Tuning a minibinder against a Bacteroides CoA-binding protein

The target was a CoA-binding protein from Bacteroides sp., with this sequence: MGKMLVLGAAENPDRYSCKAVKALDRNSYDVVAVGFRPGFIKHIEILDGMPELEDVDTVLLYMGEKKQTEFYDYIIGLKPRRVIFNPGAENPELLEILKKKGIQVVKDCALIMINTDSF

The starting binder had this sequence: SLERIAGFLEPILVLLMLAIKLLKRSGDPDAEEAIEILEDEHEEAKQMLEQVEEEIEEEEEEEEENQ

Here is the predicted structure of the unmutated complex.
Amino acid sequence: MGKMLVLGAAENPDRYSCKAVKALDRNSYDVVAVGFRPGFIKHIEILDGMPELEDVDTVLLYMGEKKQTEFYDYIIGLKPRRVIFNPGAENPELLEILKKKGIQVVKDCALIMINTDSF
Amino acid sequence: SLERIAGFLEPILVLLMLAIKLLKRSGDPDAEEAIEILEDEHEEAKQMLEQVEEEIEEEEEEEEENQ
Repeated sequence: MGKMLVLGAAENPDRYSCKAVKALDRNSYDVVAVGFRPGFIKHIEILDGMPELEDVDTVLLYMGEKKQTEFYDYIIGLKPRRVIFNPGAENPELLEILKKKGIQVVKDCALIMINTDSF
Repeated sequence: SLERIAGFLEPILVLLMLAIKLLKRSGDPDAEEAIEILEDEHEEAKQMLEQVEEEIEEEEEEEEENQ
């Protein structure tokens, strides 16, 4: 049972990253939230920086491609099975890097995937 | 506010992604010009969202430094 890492999590309930954390938790996934401002989404703390994590199955990206550049090594080092580029987070450069390393890449809305049972 | 603008842009990006996928899946050669238009709108909205999020982050960093 691997972790679901929401990278770019926000506490504001109008933001899709917040909705995704709630949806993952409600569907009994082991969710970790990492973002740029401290806060909580229900009982889940938003961690800052680049916390050391083991057993990450999926990274859900909710940040723009420019902001992603500082996270390339972090994401690769987690060795996830899958990375999901949510709308607004599309990044051809990182996508090609991840594909070459055998990591599954998905361009889709994770919230829709969860709610349609295609996650 | 910047947060309201960000909250508006995200559902637009989702809808644009869905429309593009549906048109591509249709296989209709008459849809190609519409796909190009929607892909341009998606990129523009993506750049707007990224800019808005950078400005929100800069404002928050300035507030923390001034406390």

Every structure and effect described here was computed, not measured, with each design judged at its predicted binding interface.

We began with the mutations L13I+L49W, which were predicted to be harmful relative to the starting design, our first template. On the first helix, I13 rested against the target's P87 just as the leucine had. On the second, L49 had only grazed the target's R15, whereas the tryptophan lay against Y62, M63, G64 and G88. The binder's H42 stopped packing on the target's E90, but the contacts did not clearly explain the decline.

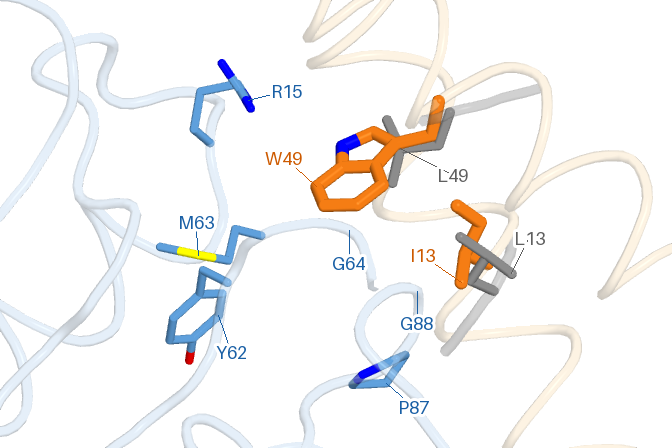
L49W and L13I near target R15, Y62, M63, G64, P87 and G88, with old side chains gray, new ones orange and target residues blue. In every panel, a dashed line is a polar contact in that particular model; the description keeps to bonds found in a majority of the models.

Round two, L49V+E60K, was predicted to be very harmful. Valine brushed the target's R15 much as leucine had. But E60 had formed a salt bridge with the target's R37, and lysine put a positive charge beside that arginine. Attraction turning into repulsion was the likeliest cause.

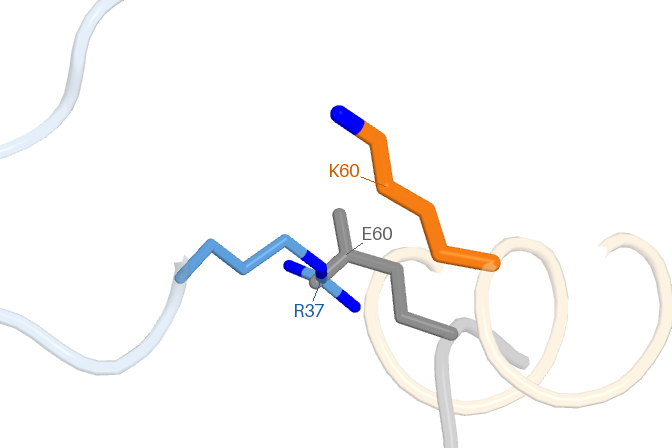
E60K beside the target's R37.

K46D+E60S was also predicted to do great harm. The binder's K46 had paired with the target's E65, packed against G88 and E90, and hydrogen-bonded to the E90 backbone. Aspartate found the G88 backbone instead, but brought its negative charge close to E90. Meanwhile S60 hardly reached the target's R37, so both mutations gave up a salt bridge.

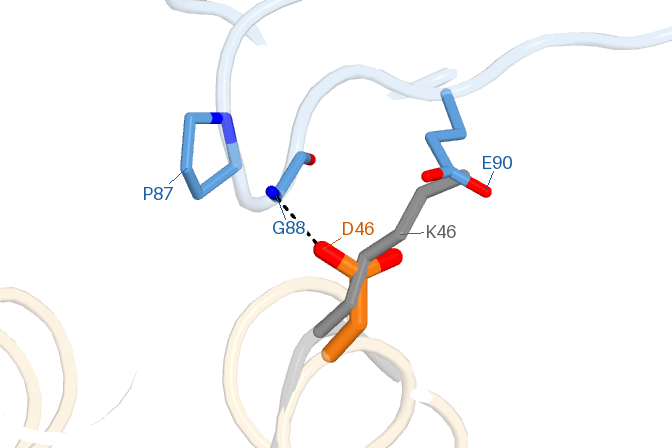
K46D with target P87, G88 and E90, the old binder overlaid on the new pose.

Next came E3Q+M17A+L18F+E57V, predicted to be severely harmful. No reliable binding arrangement emerged, so we had only the old contacts to go on. M17 had covered the target's P87 and D108, L18 had leaned on I112, and E57 had paired with K67, while E3 made only glancing contact. Lost packing and a lost charge pair were both plausible culprits.

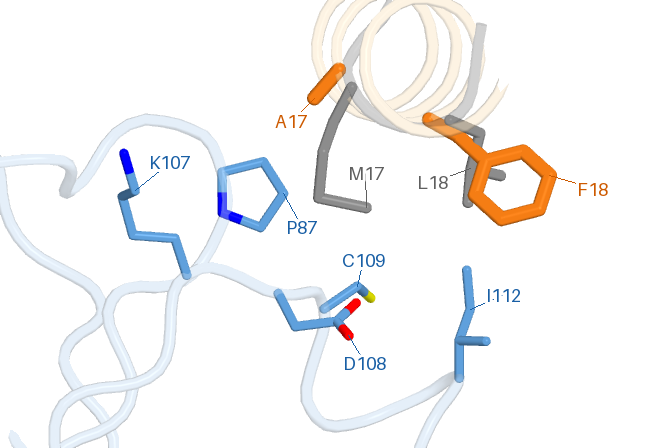
M17A and L18F near target P87, K107, D108, C109 and I112, the variant overlaid on the earlier design's pose.

For E3L+L13K+K46A+E57M, the prediction was again one of serious harm, and the binder could not be placed with confidence. These mutations removed the side chains that had paired with the target's E65 and K67. They also put a lysine where L13 had met the target's P87, a nonpolar ring with nothing to offer a charge.

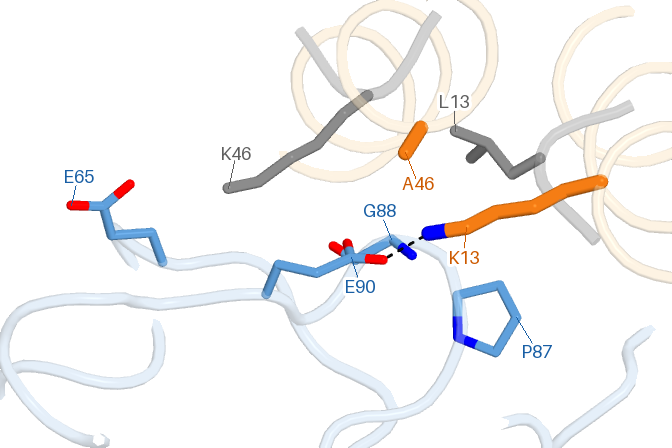
K46A and L13K with target E65, P87, G88 and E90.

In round six, L18F+E50I was predicted to be strongly harmful. Phenylalanine did not keep the leucine's contact with the target's I112. E50 had nestled against the target's G64 and K66 and hydrogen-bonded to the K66 backbone, something an isoleucine side chain cannot do. The binder shifted, making some new contacts but losing V14's packing on the target's P87 and hydrogen bonds to its K107 and E90.

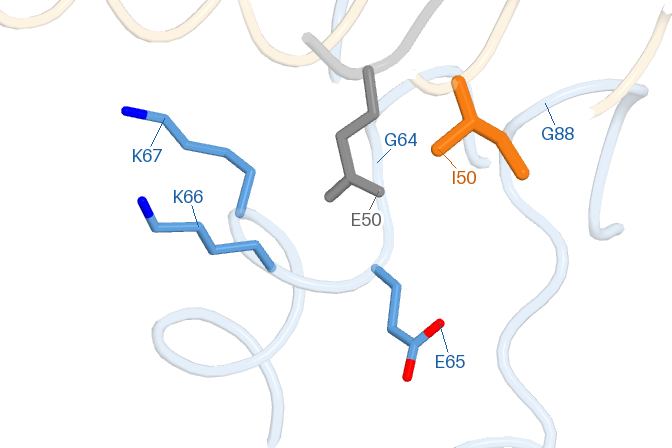
E50I among target G64, E65, K66, K67 and G88.

Then we had A6E+E53Q+E57R+E60R, and the predicted harm was large. The new E6 gained a salt bridge to the target's R15, while Q53 gave one up. The arginines at 57 and 60 faced the target's K67 and R37, where glutamates had formed salt bridges. As in round two, this positive patch seemed a poor neighbor for more positive charge.

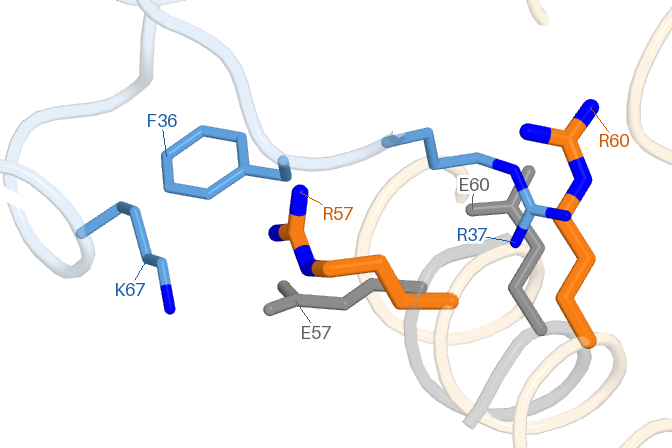
E60R and E57R facing target F36, R37 and K67.

E10Q+E50P came out as very harmful in the prediction, with no dependable model of the complex. The binder's E10 had packed against the target's R15 and Y16, pairing with the arginine and hydrogen-bonding to the tyrosine's backbone. Glutamine has a similar shape but lacks the charge. Proline removed the glutamate at 50 and may also have distorted the second helix.

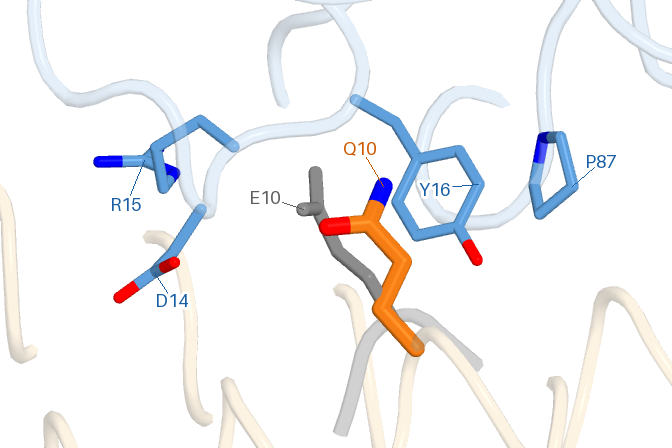
E10Q near target D14, R15, Y16 and P87.

Round nine brought H42N+Q47L+L49D+E57Q, which was predicted to be highly harmful and likewise left the binder's placement uncertain. H42 had hydrogen-bonded to the target's E90, and E57 had bridged to K67, whereas Q47 and L49 had been peripheral. Shortening the first and neutralizing the second might have mattered, though we could not apportion blame.

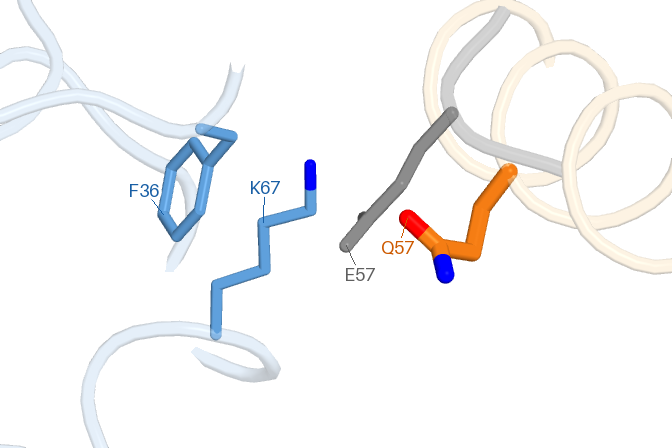
E57Q with target F36 and K67.

Substantial harm was predicted for M17Q+L18A+L49M+E57A too. Glutamine kept the methionine's packing and added hydrogen bonds to the target's E90 and the backbone of C109, and position 49 stayed marginal. But the alanines at 18 and 57 no longer held the target's I112 and K67. Those losses may have outweighed the new hydrogen bonds.

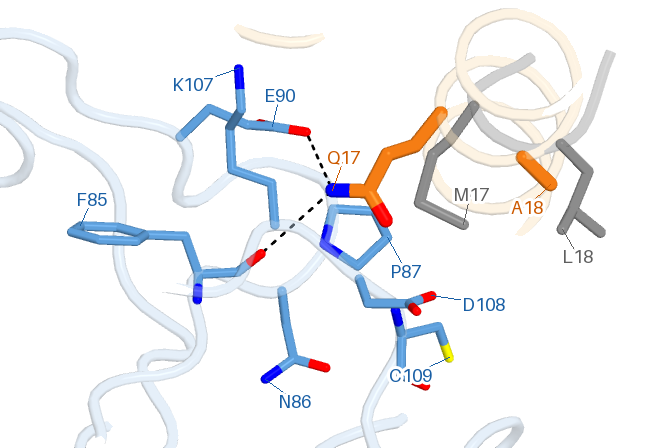
M17Q and L18A with target F85, N86, P87, E90, K107, D108 and C109.

V14L+E53D was predicted to be helpful, and it became the template. The binder's V14 had sat against the target's Y16, P87 and C109, and the longer leucine reached I112 as well. Aspartate at 53 preserved the salt bridge to the target's R15. Elsewhere, the binder's E50 gained a hydrogen bond to the K67 backbone and I56 settled on R37, although E43 drew near the like-charged E65. Both mutations kept the existing chemistry and perhaps improved the fit.

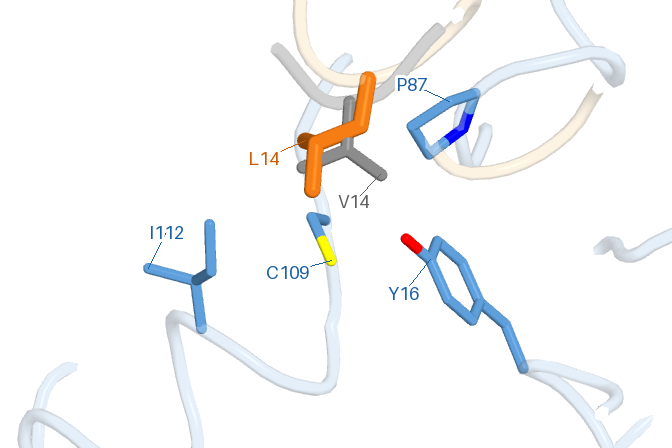
V14L against target Y16, P87, C109 and I112.

On that new template, E3Q+K46R was predicted to be harmful. E3 had by then been pairing with the target's R37, and glutamine lost that bridge while staying in touch with N12 and hydrogen-bonding to R15. Arginine at 46 kept the bridge to the target's E65 but lost lysine's packing and backbone hydrogen bond at E90. The recent gains at binder E50 and I56 vanished too. Positive charge alone may not have been enough at 46.

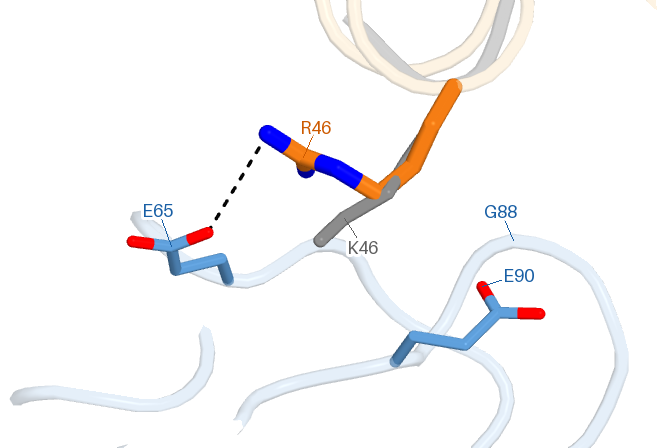
K46R with target E65, G88 and E90.

In round thirteen, the prediction for D53Y+E57Y was a harmful one. The binder adopted a different pose, with Y53 against the target's R15 and Y16, and Y57 across Y62, M63, G64, G88 and A89. The salt bridges these positions had made to R15 and K67 were gone, and aromatic packing apparently did not make up for them.

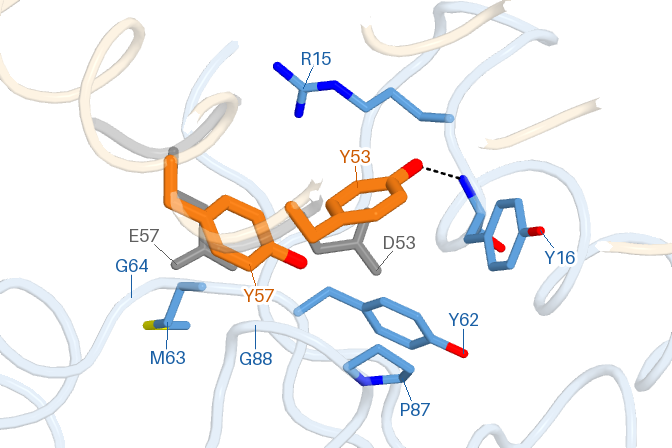
E57Y and D53Y with target R15, Y16, Y62, M63, G64, P87 and G88, the old binder overlaid on the new pose.

E3M+E50K was predicted to be very harmful, yielding no trustworthy pose. In the template, E50 had hydrogen-bonded to the backbone of the target's E65, K66 and K67. A carboxylate can accept hydrogen bonds from backbone amides, whereas lysine cannot, and it would have sat beside the target's own lysines. Methionine also removed the charge with which E3 had engaged the target's R37.

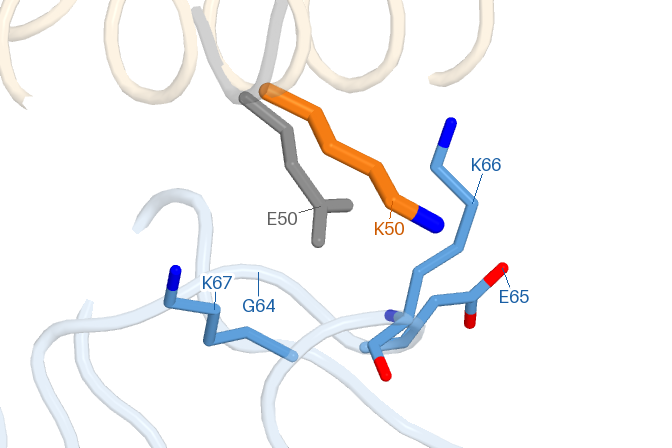
E50K with target G64, E65, K66 and K67, the variant overlaid on the earlier design's pose.

With P11D+E54D, the predicted effect was helpful, and this design took over as the template. Proline at 11 had simply packed on the target's Y16, and aspartate added a hydrogen bond to it. E54 had made no lasting contact, but the shorter D54 formed a salt bridge with the target's K67. Either could have contributed, despite the loss of hydrogen bonds from binder E3 to N12 and from E50 to the E65 backbone.

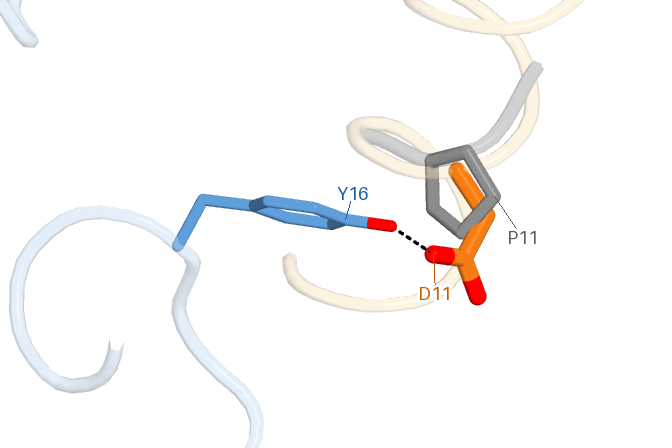
P11D beside the target's Y16.

Round sixteen, E3G+E10I, was predicted to be severely harmful, and no convincing complex formed. In the template both glutamates had paired with the target's R15, with E3 also reaching R37 and E10 the backbone of Y16. Neither glycine nor isoleucine could supply that charge, which echoed the round in which E10 became glutamine.

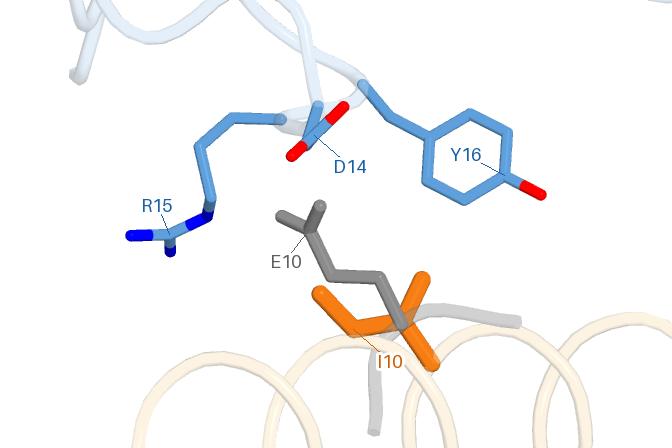
E10I near target D14, R15 and Y16.

G7V+E10D+L14V+K21R was predicted to be helpful, and we carried it forward. Valine at 7 packed on the target's D14 and R15, which glycine had only skimmed. D10 retained the glutamate's contacts. R21 kept the salt bridge to the target's D108 but lost the hydrogen bond to the K107 backbone. Returning to valine at 14 gave up contact with the target's I112, which the binder's L18 picked up again. So leucine at 14 was not essential, and the new packing at 7 was a plausible, though unisolated, source of the gain.

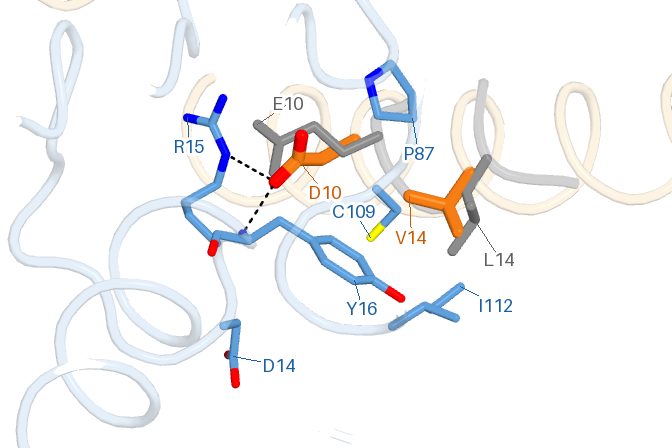
L14V and E10D with target D14, R15, Y16, P87, C109 and I112.

That design was the best overall, with a confidently modelled interface, and it was predicted to be far better than the start. It carried G7V+E10D+P11D+K21R+E53D+E54D, and its sequence was: SLERIAVFLDDILVLLMLAIRLLKRSGDPDAEEAIEILEDEHEEAKQMLEQVDDEIEEEEEEEEENQ

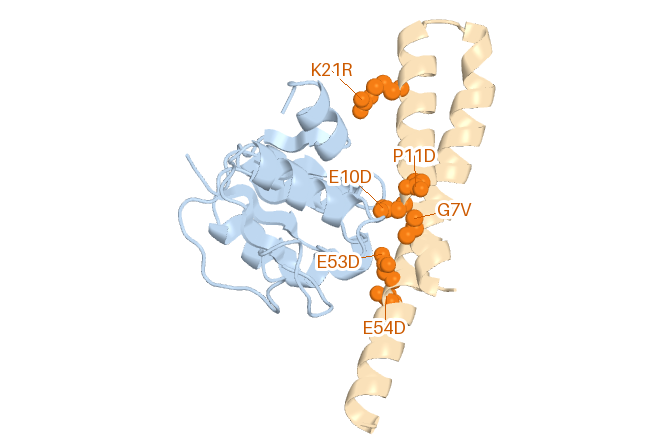
The whole final complex, with the target pale blue, the binder pale orange and side chains that differ from the start as orange spheres.

So what did this target want? Mutations always came in groups, so these lessons are inferences. Above all, the predictions favored acidic binder residues facing its basic ones: 10 and 53 at R15, 3 and 60 at R37, and 54 and 57 at K67. Aspartate or glutamate served at 10 and 53, and glutamate at 50 suited the backbone of the target's K66 and K67. Toward the target's acidic residues, the predictions favored lysine at 46 for E65 and E90, histidine at 42 for E90, and lysine or arginine at 21 for D108.

Along the first helix they favored moderately sized nonpolar side chains, with L13, valine or leucine at 14, M17 and L18 covering the target's Y16, P87, C109 and I112, and V7 against its D14 and R15. They disfavored neutralizing or reversing the paired charges, replacing E50 or K46, putting alanine or phenylalanine at 18, and adding large aromatics at 49, 53 or 57, even when those made new contacts.